# Substitutions in a nanobody against glutathione S-transferase 1

The target was glutathione S-transferase 1 from Spirurina: MPSYKLYYFDMMGRAETIRLIFAQAGIPYEDFRIQKEDWPTKYKSKMPFGQVPVLEVDGKMLSQSTAIALYLAKKFDLVGENEWEFAQVEELFGVATDLTTHALPWFKCEDAAKKKELMADFEREHLIPTFRRLEGILATNNTGYFVGKRLTAADLNMLCMIGLFGSLFPNSIVRLTHLIHFKDRMMTLPKIKEWIETRPKTDF

The starting nanobody, numbered sequentially rather than by an antibody scheme, was: EVQLVESGGGLVQPGRSLTLSCAASGFTISGYGLGWYRQAPGKQRELVAAISPAGTGYADSVKGRFTISRDNAKNSIYLQMNSLRPEDTALYYCAAERIENFLSYWGQGTQVTVSS

A model of the two together, with the target as the first chain:
Amino acid sequence: MPSYKLYYFDMMGRAETIRLIFAQAGIPYEDFRIQKEDWPTKYKSKMPFGQVPVLEVDGKMLSQSTAIALYLAKKFDLVGENEWEFAQVEELFGVATDLTTHALPWFKCEDAAKKKELMADFEREHLIPTFRRLEGILATNNTGYFVGKRLTAADLNMLCMIGLFGSLFPNSIVRLTHLIHFKDRMMTLPKIKEWIETRPKTDF
Amino acid sequence: EVQLVESGGGLVQPGRSLTLSCAASGFTISGYGLGWYRQAPGKQRELVAAISPAGTGYADSVKGRFTISRDNAKNSIYLQMNSLRPEDTALYYCAAERIENFLSYWGQGTQVTVSS
């Protein structure tokens, strides 16, 4: 079995989907959480593109959170039943990335009044329309999963995204019963439940 | 020790009102998304109301009748339930989820029964 080491900060962030993939697969790895003060001096120059997350597999480094997640998803049988279903998994990772990219302006904003305005714009223009479309996907598929008839990495990534934005923006999710039931169902998966209950408790 | 403790449930007649309370201990609710869920016998658990710093949301079945609120000084959340109907009969849970990391805490539930 390969030796796995995941480099990221002491937070969920872009690494948490990767951690959920490891947890679901039951595969041991080193969850290496870089201290903020060590990043610029000890670790940044060692990373393939000067960024984290990075996964080290038997000494070889892979960067980019989506690339890492999909690499592991293929190894751990979390990619669906065929090429079309894998394309749908990739599509949903892209949707999540697009949404989190639109969140960056308010996430990085220090002015409280401006941040509130940017959050309202984000909710109206991006979050609500995206959640309605995701609701429709679950309703049409009607298997309890976003893709096909069994769990994929797309479901684990969506759990992170829905959990974050649904909690922060209650009006965006409260009427979306398929998304709410999906979140509840994912939180009852034994290995996911165990990880969430035992992981380091961080704000992000 | 983290706890959420619901109170205020009971037996009421249709058309009447109840206020549910949820007291939090072991953490401060100000950094959390807060919600009330309910589960009737034989049914799936339903989110009925939620509140965060960004606003509130209500299920269609309770909109206009129920109001969620929070009191950070008392570390408590509330559900004001007006114009109660028999179909509101359920076990009501409060829940708190840390905004941005979905670390969740749940109460044990308080029973609301609406009948003649």

Every structure and change in binding described here was predicted by a model, not measured.

1. With T56S, in CDR2, predicted affinity decreased relative to the starting design, our first parent. The binder's Thr56 had only grazed target Pro170 and Asn171, and the serine variant could not be placed reliably. Serine lacks threonine's methyl group, but such light contacts did not explain the loss. The parent stayed.

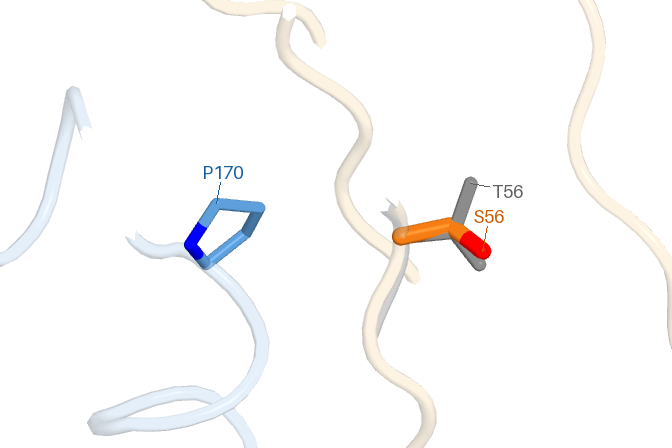
T56S beside target Pro170, with the old side chain in gray, the new one in orange and the target in blue. The close-ups each come from a single predicted structure, whose polar contacts are dashed; a bond that most other predictions lack is treated as absent in the text.

2. With N101Y in place, in CDR3, predicted binding fell sharply. The binder's Asn101 had rested against target Met12 and hydrogen-bonded to the backbone of target Thr202, while its own backbone bonded to target Arg199. The variant gave no trustworthy pose, so we can only infer that a large ring did not fit where a small amide had. Asparagine was kept.

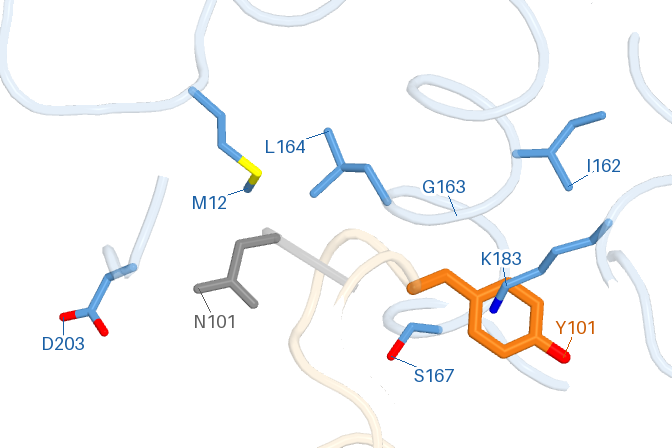
N101Y laid onto the parent's pose, among target Met12, Ile162, Gly163, Leu164, Ser167, Lys183 and Asp203.

3. The A50V variant was predicted to bind the target far worse and was dropped. Ala50, in the binder's CDR2, had just reached target Pro170, and where valine would sit remained uncertain. Valine branches close to the backbone and may have crowded its surroundings. A light contact need not mean spare room.

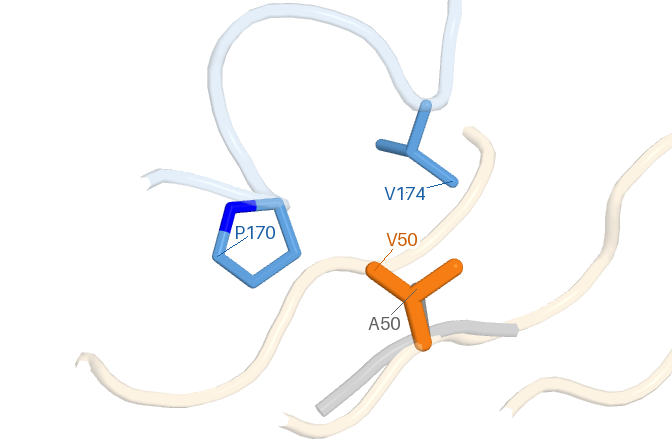
A50V with target Pro170 and Val174.

4. As for S104R, the nanobody ended up binding far better in the prediction. Ser104, in CDR3, had made no lasting contact with the target. Arginine formed a salt bridge with target Asp184, although it also came near the like charge of target Lys183, and the backbone of binder Arg45 lost its hydrogen bond to target His181. Presumably, reaching the acidic residue with a long, positive side chain outweighed both costs. This variant became the parent.

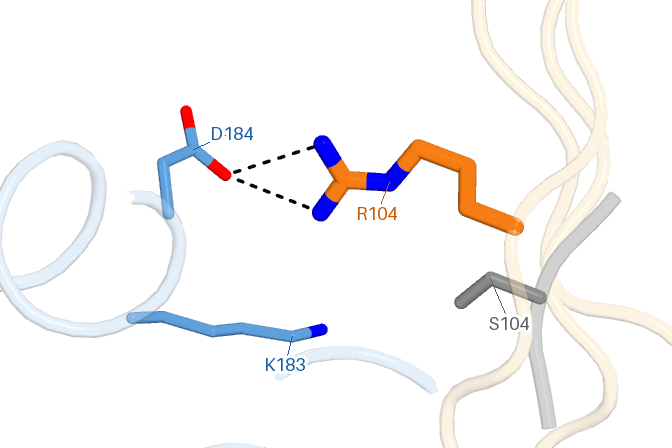
S104R with target Lys183 and Asp184.

5. For S52E/I99L/E100D, computed affinity decreased steeply. In the parent, Ser52 of CDR2 hydrogen-bonded to the backbone of target Leu168 and lay against that residue and Pro170. In CDR3, Ile99 touched target Ser167 and Leu168, and Glu100 sat against the like-charged target Asp203. No dependable arrangement emerged for the variant. A longer, charged side chain at position 52 may have suited its nonpolar neighbours poorly, but the substitutions could not be judged separately, and none was kept.

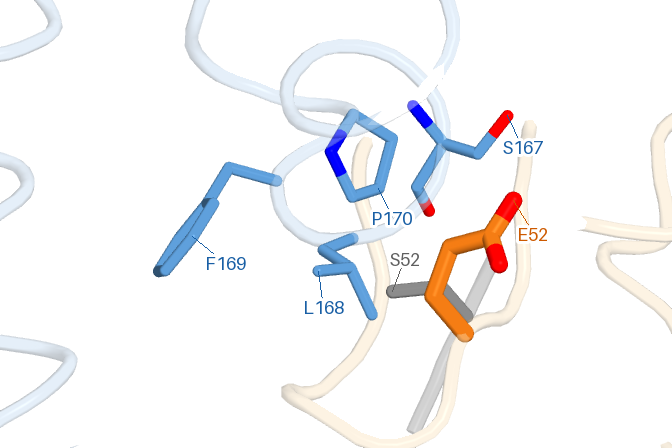
S52E with target Ser167, Leu168, Phe169 and Pro170.

6. With E100N in place, modelled binding stayed about level. The binder's Glu100 had been next to target Asp203, whereas the neutral asparagine leaned on target Met12 and Leu164. Binder Asn101 also regained its hydrogen bond to the backbone of target Thr202. You might expect relief from charge repulsion to help, but perhaps a polar amide had little to offer those hydrophobic side chains. The parent was unchanged.

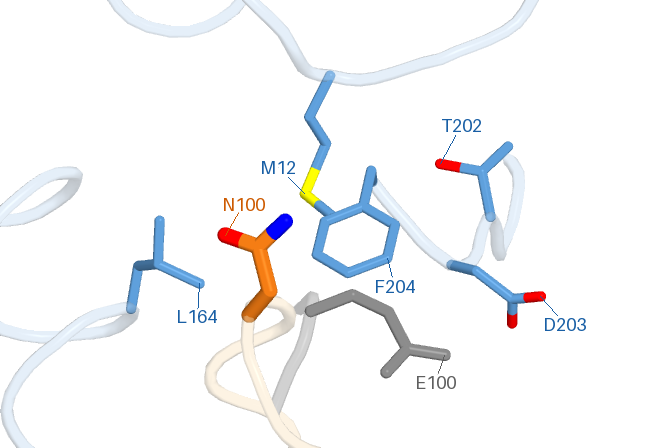
E100N with target Met12, Leu164, Thr202, Asp203 and Phe204.

7. The S52W variant was expected to bind far worse. Tryptophan removed the small hydroxyl side chain with which binder Ser52 had bonded to the backbone of target Leu168, and the model could not settle on a pose. The bulky indole was probably too much for a position so close to target Leu168 and Pro170. Serine stayed.

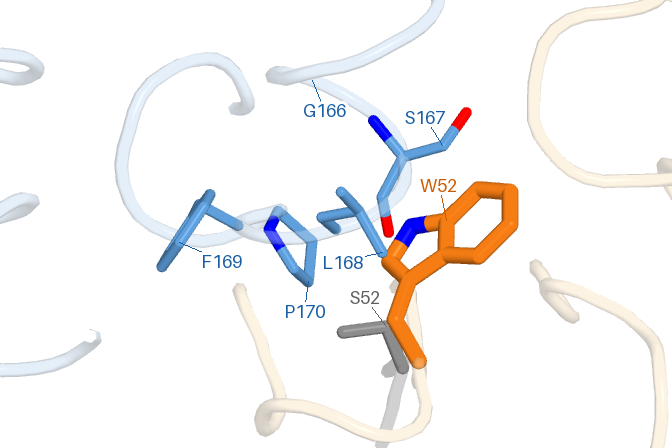
S52W beside the target stretch from Gly166 to Pro170.

8. As for A54Y/G57F/I99M, the binder ended up with far weaker predicted binding. In the parent's CDR2, Ala54 lay against target Phe169, and Gly57 skimmed target Pro170, Asn171 and Val174. In CDR3, Ile99 met target Ser167 and Leu168. Putting aromatic rings in place of very small residues may have overfilled the CDR2 side of the interface, but without a reliable structure or separate variants, that remained a guess. All three were discarded.

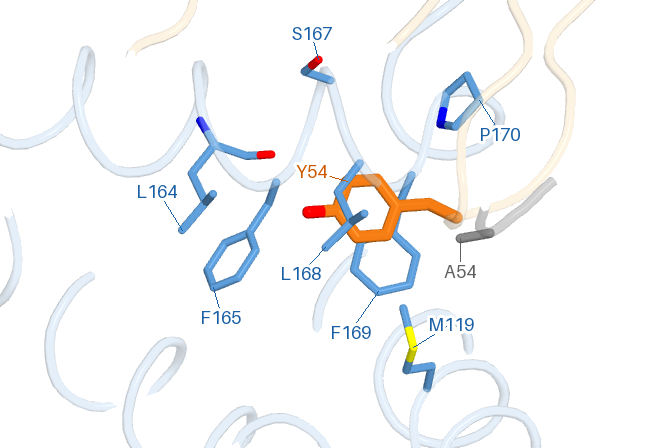
A54Y laid onto the parent's pose, near target residues including Met119, Leu168, Phe169 and Pro170.

9. With T56L/R98Y/F102Y, predicted affinity decreased greatly, and the parent stood. Binder Leu56 brushed target Pro170 and Asn171 as threonine had. In CDR3, Tyr98 hydrogen-bonded to target Asp203, which Arg98 had scarcely reached, and Tyr102 sat against target Cys160, Gly163 and Met187, just like Phe102. These contacts did not account for the drop. One possibility was the cost of burying tyrosine's hydroxyl in that largely nonpolar site, though F102Y was never tried alone.

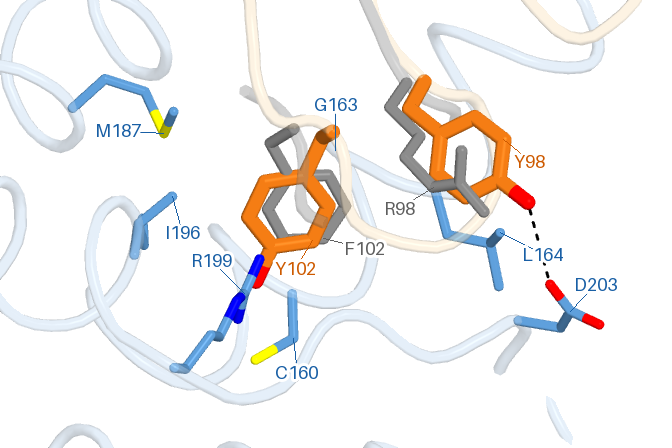
F102Y and R98Y with target Cys160, Gly163, Leu164, Met187, Ile196, Arg199 and Asp203.

10. With S52G in place, computed binding held roughly steady. Glycine gave up serine's hydrogen bond and kept only faint contact with target Ser167, Leu168 and Pro170. However, binder Pro53 now rested on target Leu168, and binder Ala54 made a backbone-to-backbone hydrogen bond with it. The neighbours seemed to compensate, suggesting that smallness mattered more at position 52 than the hydroxyl did. The parent kept its serine.

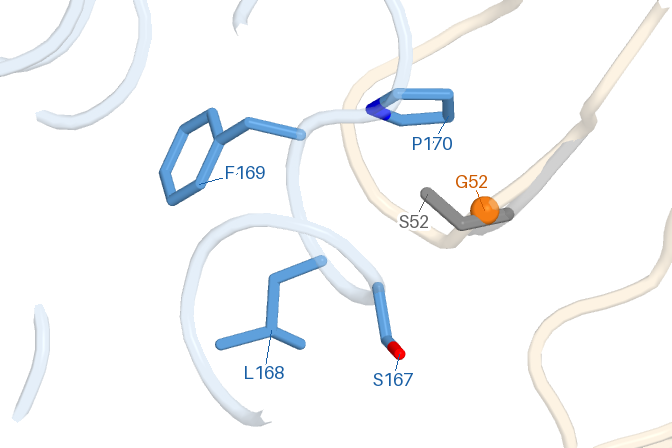
S52G with target Ser167, Leu168, Phe169 and Pro170.

11. The A54V variant bound the target better in the model. The binder's Ala54 had touched target Phe169, and valine kept that contact while extending to target Met119 and Leu168. A modestly larger nonpolar side chain plausibly covered more of this hydrophobic patch and shielded it from water. A54V joined S104R in the new parent.

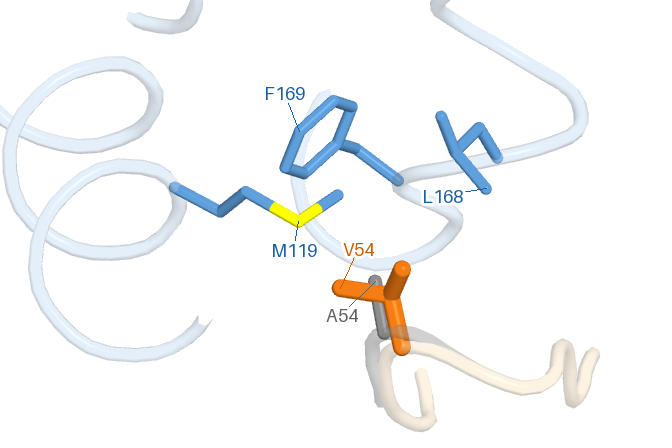
A54V with target Met119, Leu168 and Phe169.

12. As for I99L/E100M/R104E, the nanobody was predicted to bind about as well as before. Its Leu99 preserved the contacts with target Ser167 and Leu168. Position 100 moved from target Phe204, as glutamate, to target Leu164 and Leu168, as methionine. Reversing the charge at 104 exchanged a salt bridge with target Asp184 for one with target Lys183, and framework Gln44 gained packing and a hydrogen bond with target His181. Either charge could apparently find a partner from position 104, although gains and losses may have cancelled across the set. It was not carried forward.

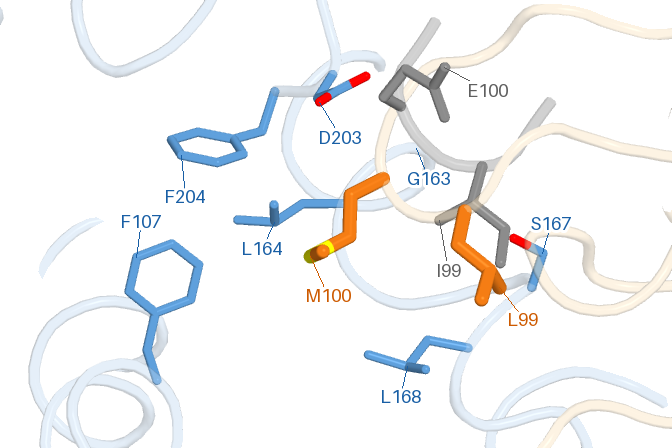
E100M and I99L with target residues including Leu164, Ser167, Leu168 and Phe204.

13. For G33A/I99L/E100F, predicted affinity increased. In CDR1, Ala33 pressed against target Ser167, which glycine had only grazed, and binder Leu99 again met target Ser167 and Leu168. Binder Phe100 lay on target Leu164 and Leu168, where glutamate had contacted target Phe204 instead. Nearby, binder Asn101 gained the hydrogen bond to the backbone of target Thr202, and binder Phe102 reached target Ile196. A ring against leucines made chemical sense, but the added methyl at 33 could also have contributed. All three substitutions entered the parent.

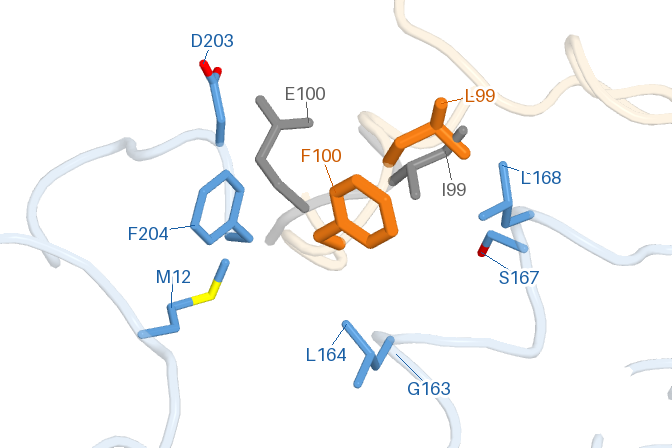
E100F and I99L with target residues including Met12, Leu164, Ser167, Leu168 and Phe204.

14. With G57W in place, modelled binding fell. The binder's Gly57 had made only glancing contact, while tryptophan spread over target Pro170, Asn171, Val174 and Arg175. Binder Pro53, Thr56 and Arg98 also gained contacts, with target Leu168, Asn171 and Lys201 respectively. But binder Ser52 came away from target Pro170, and target Arg175 lost both its hydrogen bond to the backbone of binder Tyr58 and its packing with binder Asp60. The ring seemingly disturbed a fit worth more than the surface it added, and glycine was retained.

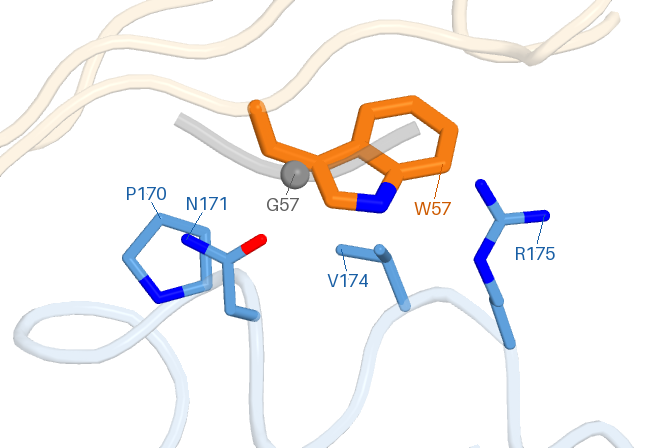
G57W with target Pro170, Asn171, Val174 and Arg175.

15. The V54M/R98D/L99V variant was predicted to bind worse and was set aside. Binder Met54 touched target Met119 and Phe169, where valine in this parent touched Leu168 and Phe169. Binder Asp98 lost arginine's salt bridge with target Asp203 and found no stable partner, while Val99 stayed on target Ser167 and Leu168. Binder Asn101 picked up target Lys201, but Phe100 and Phe102 let go of target Leu168 and Leu159, respectively. The broken charge pair, the thinner hydrophobic packing, or both could have been responsible.

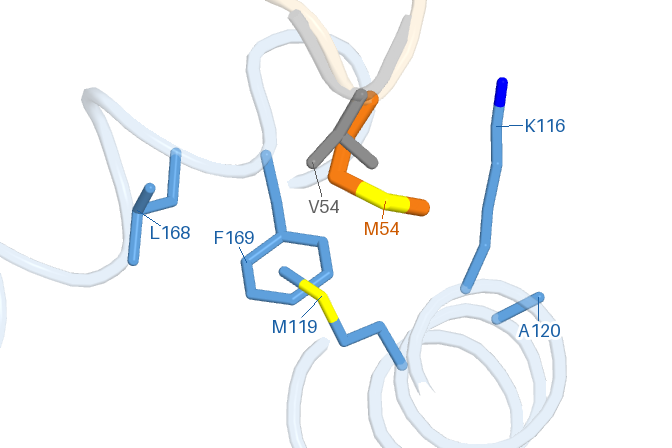
V54M with target Lys116, Met119, Ala120, Leu168 and Phe169.

16. As for R98K, the binder ended up with much the same computed affinity. Lysine maintained the salt bridge that arginine had made with target Asp203. This suggested that a positive charge on a long, flexible side chain was enough here, with no special need for a guanidinium group. Arginine remained in the parent.

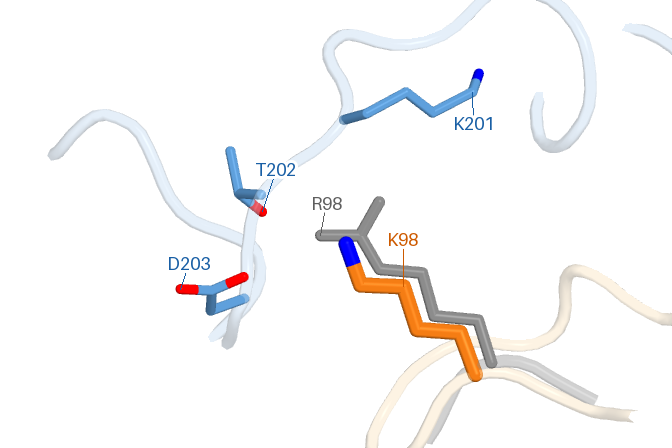
R98K with target Lys201, Thr202 and Asp203.

17. With L99I, a return to the starting residue, predicted affinity stayed about where it was. The binder's leucine had contacted target Ser167 and Leu168, and isoleucine kept Leu168. The isomers looked interchangeable, which implied that the gain in round 13 came mainly from G33A, E100F or the two together. The parent kept leucine.

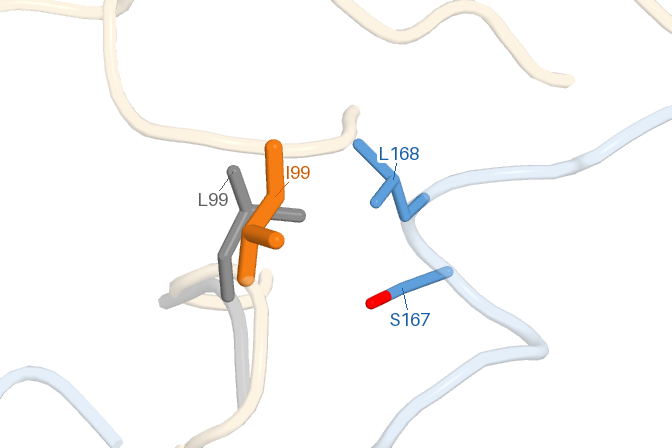
L99I with target Ser167 and Leu168.

18. With L103I in place, expected binding remained roughly level. Leu103, in CDR3, had lain along target Lys201, whereas isoleucine hardly reached it. Loosening that contact cost nothing evident, so it probably contributed little. The parent was retained.

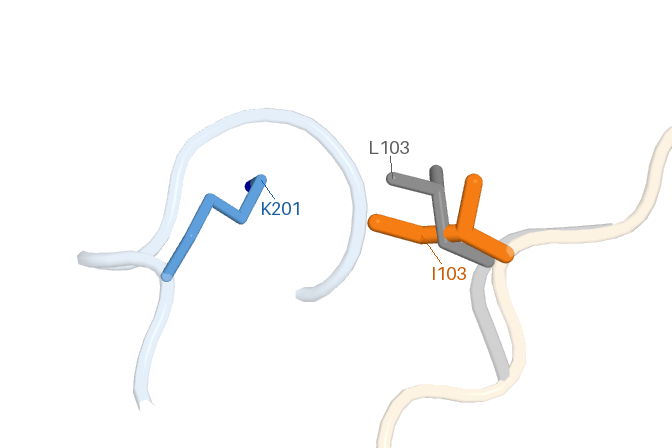
L103I with target Lys201.

The best design was the parent from round 13, G33A/A54V/I99L/E100F/S104R, which had a confidently modelled interface and was predicted to bind far better than the start. Its sequence was: EVQLVESGGGLVQPGRSLTLSCAASGFTISGYALGWYRQAPGKQRELVAAISPVGTGYADSVKGRFTISRDNAKNSIYLQMNSLRPEDTALYYCAAERLFNFLRYWGQGTQVTVSS

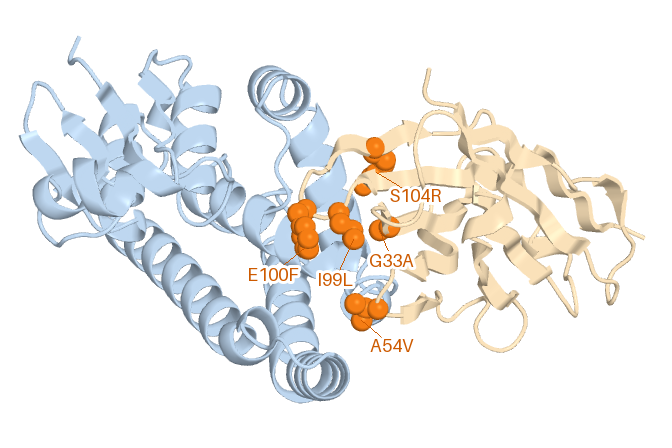
The whole final complex, with the target in pale blue, the binder in pale orange and the side chains that differ from the start as orange spheres.

So what did this target want from a binder? The predictions favored a CDR3 with a hydrophobic centre, placing Phe100 on target Leu164 and Leu168, leucine or isoleucine at 99 beside target Leu168, and Phe102 among target Leu159, Gly163, Lys183, Met187 and Ile196. Between the rings, they favored the small, hydrogen-bonding Asn101. Around that centre they favored paired charges: arginine or lysine at 98 for target Asp203, and Arg104 for target Asp184, the largest gain traced to one substitution. Binder Glu97 and Asp60 paired with target Lys183 and Arg175, and binder Leu47 covered target Val174 and Ile180, though these positions were never varied.

Along target Ser167 to Pro170, the predictions favored compact binder residues: valine at 54, alanine at 50, serine or glycine at 52, threonine at 56, glycine at 57 and possibly alanine at 33. They argued against valine at 50, tryptophan at 52 or 57, serine at 56 and tyrosine at 101. Tyrosine at 54 or 102 and an acidic residue at 52 or 98 were also suspect, but appeared only alongside other substitutions. Overall, added bulk was favored where it appeared to reach a matching surface without unsettling its neighbours.